Student: A phenylalanine lies exposed on a strand of our target, a DUF306 domain-containing protein from Alphaproteobacteria. How does our 65-residue minibinder meet it?

Target: MKKLCALFLGLMLAACSKDPASQIKGNDYILLDAPEGMEISLSFDAEAPKFYGQAVNRYFGNYELNGDKIKFSAIGSTMMAAPEPMMKAETEYFKNLGNIETVSFEDGNLVLKGGDTTLKFEQVDPE

Starting binder: QNLREEIYRRFEEQIEQIEDEDMRDTARLAVEDLLSQPFPPGRLEIRLFDDNGNLEYFLYVEVDQ

The predicted pose of the binder on its target:
């Protein structure tokens, strides 16, 4: 009568996909250590290689992903008025995003790196 | 309503002049998002950036009250 306990241990599959594509698609993220007074979000489309989010403005773009190599490009945004320091911080964020070369995960956080740039994001839990 | 269709058409005329297909796709998504919400009268604007964060294209449509 003790064989049943061993079967349940065998069903604990490691669900950890190390493929960045399967980890980012359809998920939402919030930038850690964002500039004061700003919340910067980054979301990945569930199907297409596109991203979107909000800094000051809503923004959109394309990405290319091969293994752990990622390239963000074709960034566009709608426009709303905001104080100049916030608009500069947004433009700097878009520049930093364009400099990204790699994607990885550290303690459940999304980590994007390129040159001297490191961007870390916390995943937003689905509701 | 014809206003949203006219705004979309006027943005599309500007988008078609952009040679980069990915930039065109991004611009279309931005227009769709802009038109999916209430918008004030005046100028509707979209900005497209190169990889250095510099403004490369600026698109706009004026909306009468």
């Amino acid at each position: 009568m003790k064989k049943l306990c061993a079967l349940f241990l065998g069903l604990m599959l490691a669900a950890c996909s190390k493929d960045p594509a399967s980890q980012i698609k359809g998920n939402d993220y919030i930038l850690l250590d964002a500039p004061e007074g700003m919340e910067i979000s980054l979301s990945f489309d569930a199907e297409a290689p596109k991203f979107y989010g909000q800094a000051v403005n809503r923004y959109f773009g394309n990405y290319e992903l091969n293994g752990d190599k990622i390239k963000f490009s074709a960034i566009g945004s709608t426009m709303m008025a905001a104080p100049e320091p916030m608009m500069k911080a947004e433009t700097e964020y878009f520049k930093n995003l364009g400099n990204i070369e790699t994607v990885s995960f550290e303690d459940g956080n999304l980590v994007l790196k390129g040159g001297d740039t490191t961007l870390k994001f916390e995943q937003v839990d689905p509701e | 309503q014809n206003l949203r269709e006219e705004i979309y058409r006027r943005f599309e005329e500007q988008i078609e002049q952009i040679e980069d297909e990915d930039m065109r796709d991004t611009a279309r998504l931005a227009v769709e998002d802009l038109l999916s919400q209430p918008f004030p009268p005046g100028r509707l604007e979209i900005r497209l950036f190169d990889d250095n964060g510099n403004l490369e294209y600026f698109l706009y449509v004026e909306v009468d009250q």

Tutor: The binder's second helix covers that residue, F60, while its first strand pairs with the backbone of the target loop from I75 to M79. All structures and binding effects here are predictions, not measurements.

Student: In the first round, do D to N at position 22 and F to H at position 49 reduce the binder's hold?

Tutor: Yes, the predicted hold is reduced, so the start remains the working design. On the helix, N22 loses the hydrogen bond to target N62. On the strand, H49 still meets target I75 and F94, but a polar ring may suit these hydrophobic neighbours less. Either substitution could be responsible.

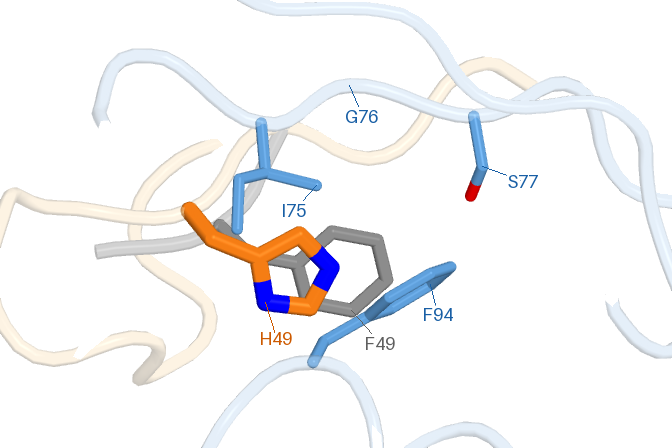
F to H at position 49 near target I75 and F94, with the old side chain gray, the new one orange and target residues blue. In every panel, a dashed line is a polar contact in that particular model; the discussion ignores those that don't recur across predictions.

Student: Would you expect L to R at position 48 to loosen the hold?

Tutor: Yes, the modelled hold loosens greatly. The strand's leucine only grazes target I75 and G76; arginine lies against target S73, and the binder sits differently. Perhaps the original arrangement cannot accommodate a long, charged side chain.

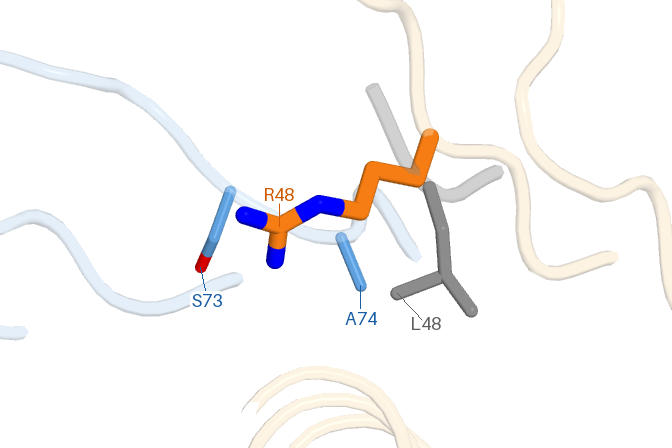
L to R at position 48 near target S73 and A74, with the old binder laid onto the new pose.

Student: Can D to Y at position 22 with N to D at position 52 be regarded as beneficial?

Tutor: No, the pair is predicted to be very detrimental. Tyrosine gives up the hydrogen bond to target N62 and only brushes target A74, while loop position 52 loses its faint contact with target K95. Their effects cannot be separated.

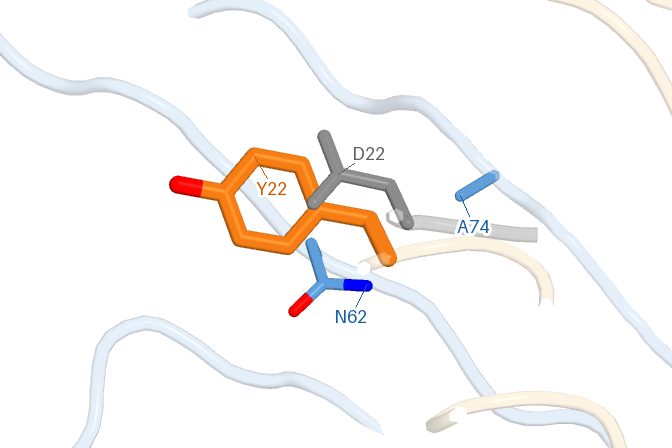
D to Y at position 22 near target N62 and A74.

Student: What's D to P at position 64 likely to do to binding?

Tutor: Likely nothing, by the prediction. Neither residue makes lasting target contact from this loop position, and the working design stands.

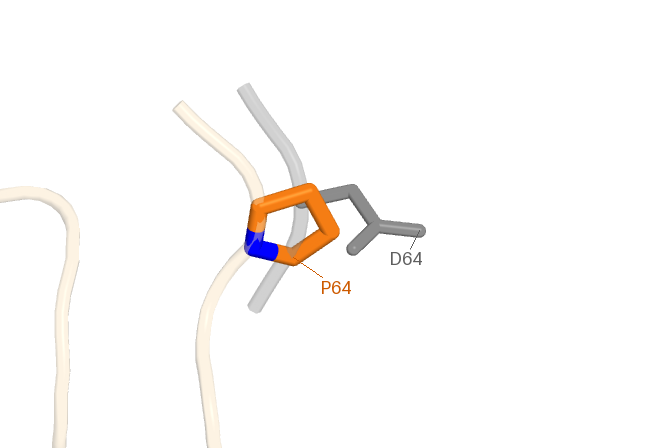
D to P at position 64, with no target residue close enough to draw.

Student: Do E to Q at position 45 and R to S at position 47 leave the target bound more firmly?

Tutor: No, less firmly in the model. Both strand positions keep their backbone hydrogen bonds and still touch target M79, so the contacts don't explain the decline.

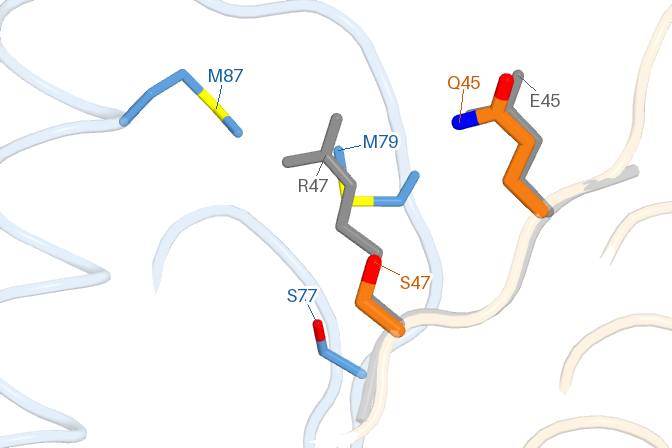
E to Q at position 45 and R to S at position 47 near target S77, M79 and M87.

Student: Would L to R at position 29 and E to L at position 45 be worth keeping?

Tutor: Yes, predicted binding improves, and both enter the working design. Like leucine, R29 rests against target K50 and F60, but it adds hydrogen bonds to target N62 and the backbone of F51 and G61. These may outweigh the nearby positive charge of K50, which now forms a salt bridge with binder D25. L45 keeps the backbone bond and contact with target M79, a plausible partner for leucine. Neither substitution earns the credit alone.

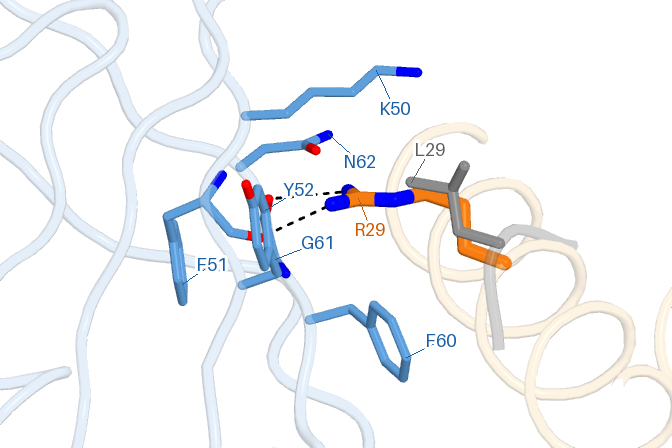
L to R at position 29 near target K50, F51, F60, G61 and N62.

Student: Does A to V at position 30 reduce the hold?

Tutor: No, the computed hold becomes firmer, and valine is kept. Alanine reaches only target F60, whereas valine also meets G76, S77 and T78. Its branched side chain probably fills space between the binder's helix and the target's loop.

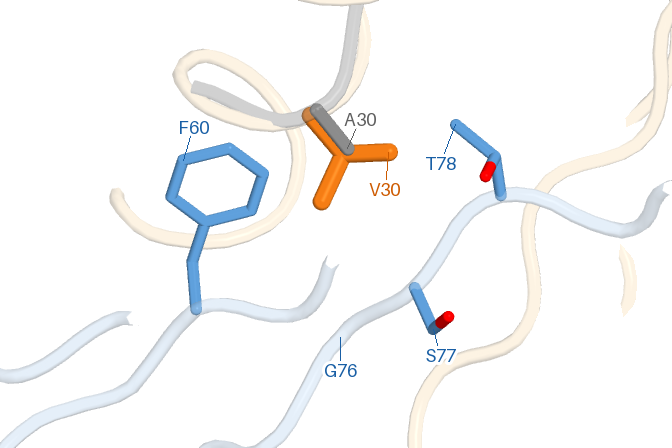
A to V at position 30 near target F60, G76, S77 and T78.

Student: Would you expect L to R at position 34 and L to A at position 45 to loosen the hold?

Tutor: No, they tighten the predicted hold, and both carry forward. On the helix, R34 touches target T78 as leucine does. A45 still touches target M79 but loses its backbone hydrogen bond. These contacts leave the gain unexplained.

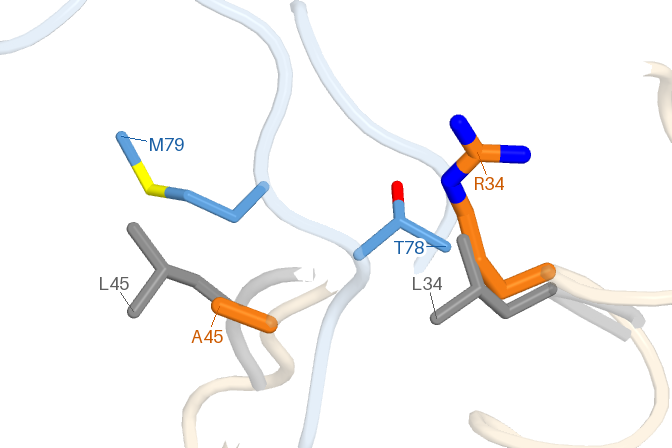
L to R at position 34 and L to A at position 45 near target T78 and M79.

Student: Are V to K at position 30 and D to Y at position 51 beneficial?

Tutor: No, they are computed to be severely detrimental, and the binder cannot be placed reliably. Lysine may fit poorly in valine's space beside target F60, or tyrosine may crowd a surface that the binder's loop aspartate only skims. Without a dependable structure, both remain guesses.

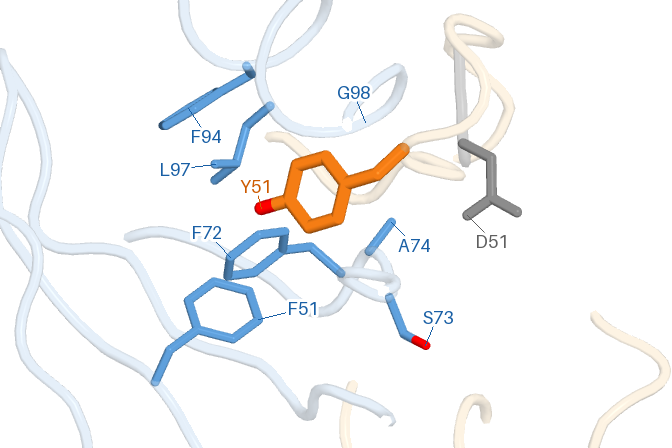
D to Y at position 51 near target S73, A74, F94 and G98.

Student: What are M to L at position 23 and R to K at position 47 likely to do?

Tutor: Little to predicted binding, so neither is kept. On the helix, leucine preserves methionine's contact with target A74. Lysine loses the salt bridge to target E90 and side-chain hydrogen bonds to S77 and T78, but retains the S77 backbone pairing and M79 contact.

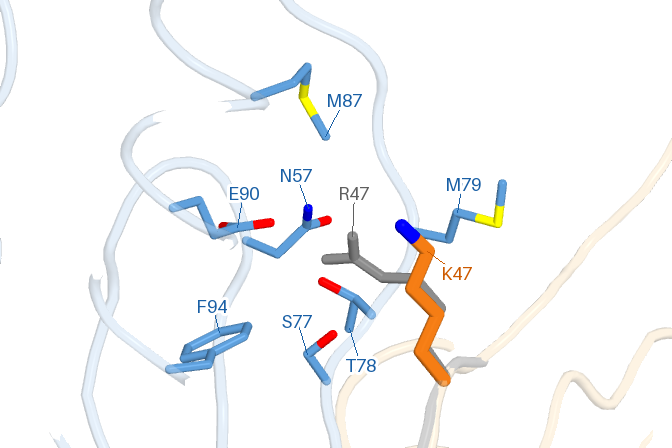
R to K at position 47 near target S77, T78, M79 and E90.

Student: Do Q to R at position 37 and N to H at position 52 hold the target more firmly than the working design?

Tutor: No, about as firmly in the model. Loop position 37 goes from no lasting contact to sitting near the like charge of target R58. H52, like asparagine, only grazes target K95.

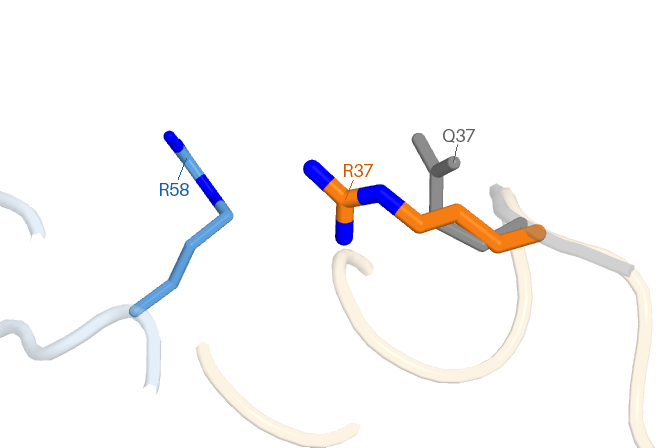
Q to R at position 37 near target R58.

Student: Would M to L at position 23 with R to Q at position 47 be worth keeping?

Tutor: Not especially; predicted binding barely changes. L23 again meets target A74. Glutamine keeps arginine's hydrogen bonds to target S77 and T78 without the E90 salt bridge, suggesting the charge is dispensable.

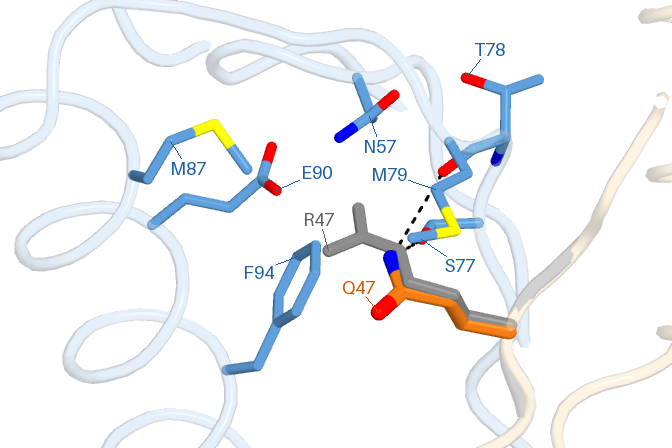
R to Q at position 47 near target S77, T78, M79 and E90.

Student: Does R to K at position 47 alone reduce the hold?

Tutor: No, the modelled hold is essentially unaffected. Arginine's side-chain bonds disappear again, so the backbone pairing with target S77 and contact with M79 may be enough here.

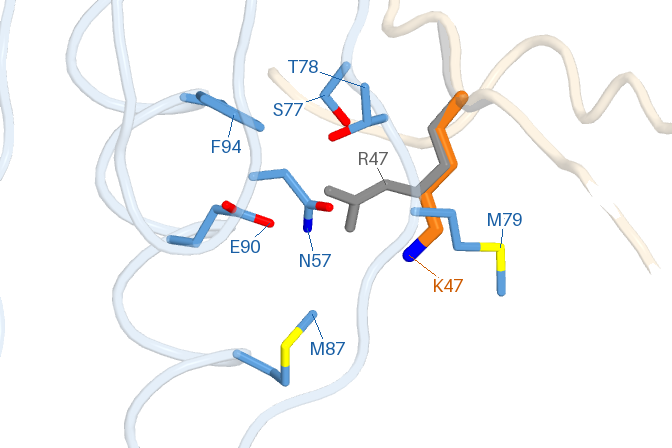
R to K at position 47 beside target S77, T78, M79 and E90.

Student: Would you expect N to H at position 52 alone to loosen it?

Tutor: No, the expected hold is about the same. Either side chain merely brushes target K95, apparently at the interface's fringe.

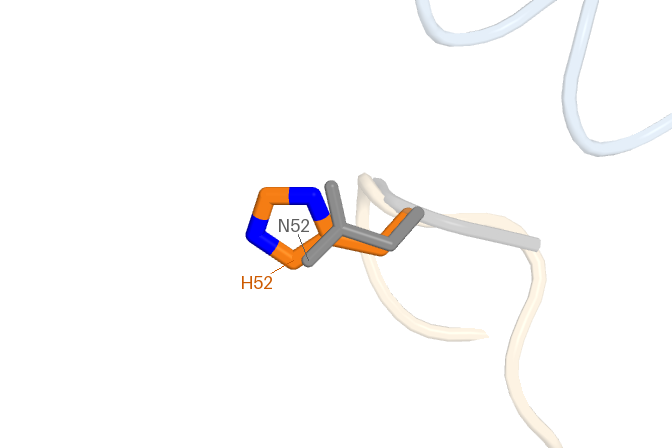
N to H at position 52, with no target residue close enough to draw.

Student: Can D to F at position 22 with F to M at position 49 be considered beneficial?

Tutor: No, the pair is predicted to be inconsequential. F22 touches target N62 without aspartate's hydrogen bond. M49 keeps the contacts with target I75 and F94 and adds G76, suggesting a flexible hydrophobic chain can replace the ring.

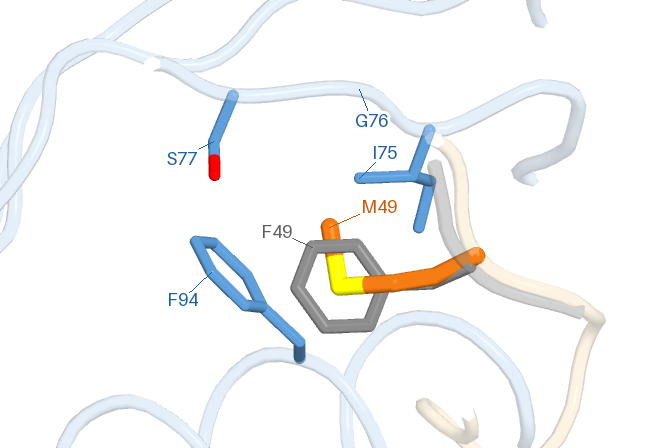
F to M at position 49 near target I75, G76 and F94.

Student: What's D to E at position 25 likely to do?

Tutor: Likely nothing to computed binding. Either acid on this helix forms the salt bridge with target K50.

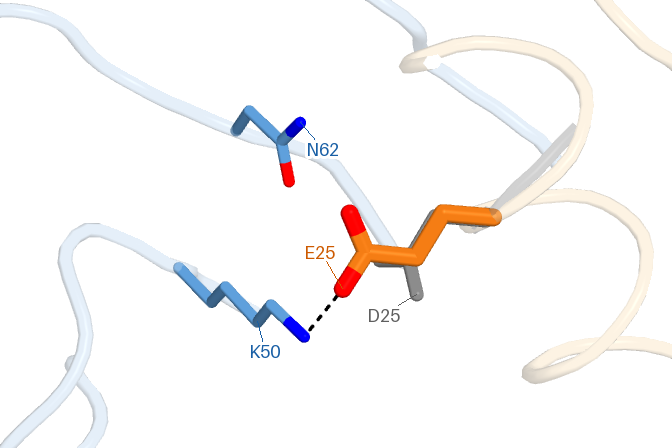
D to E at position 25 near target K50 and N62.

Student: Does D to E at position 22 leave the target bound more firmly?

Tutor: No, just as firmly in the prediction. Glutamate loses the hydrogen bond to target N62 and only skims N62, S73 and A74, so that bond seems to matter little in this working design.

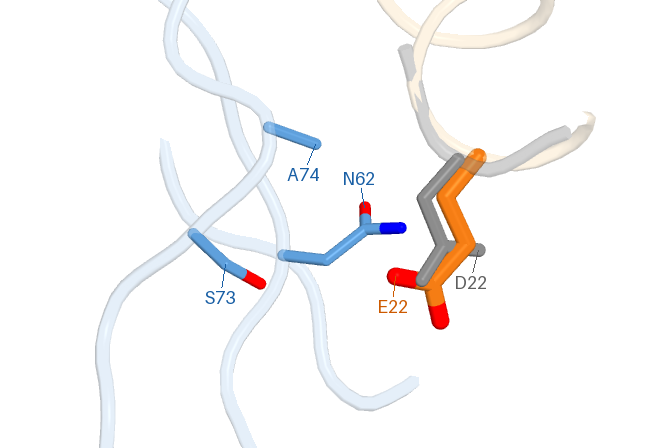
D to E at position 22 near target N62, S73 and A74.

Student: Would F to H at position 49 and D to N at position 51 be worth keeping?

Tutor: No, predicted binding declines sharply. H49 retains its backbone bond and contact with target F94 but stops nestling against I75, while N51 settles against target K71. Both rounds with H49 fare worse, which casts suspicion on its polarity, though neither isolates it.

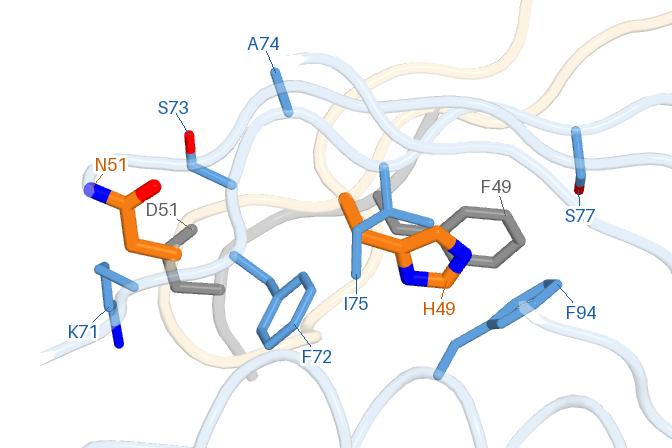
F to H at position 49 and D to N at position 51 near target K71, I75 and F94.

Student: Which design comes out best?

Tutor: The one carrying R29, V30, R34 and A45. It is predicted to bind far better than the start, with a confidently modelled interface.

Its sequence: QNLREEIYRRFEEQIEQIEDEDMRDTARRVVEDRLSQPFPPGRLAIRLFDDNGNLEYFLYVEVDQ

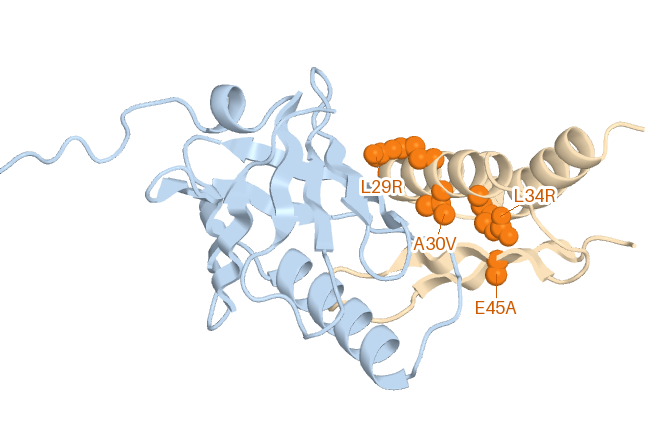
The final complex, with the target pale blue, the binder pale orange and side chains that differ from the start as orange spheres.

Student: So what does this target want from a binder?

Tutor: The predictions favor a helix over target F60 and a strand paired with the neighbouring loop. On the helix, valine at position 30 is the only gain traced to a single substitution. Arginine at 29, hydrogen-bonding to the target's backbone, and arginine at 34 each arrive in an improving pair. Acids at binder positions 25 and 33 meet target K50 and R58, and binder T26 bonds to the backbone of target A74.

On the strand, positions 47 and 49 pair with target S77 and I75. The predictions favor hydrophobic phenylalanine or methionine at 49, and accept long arginine, lysine or glutamine at 47 and alanine at 45.

They disfavor arginine at binder position 48. Histidine at 49, lysine at 30, serine at 47 and tyrosine at 22 or 51 also look risky, though each appears only alongside another substitution that may share the blame.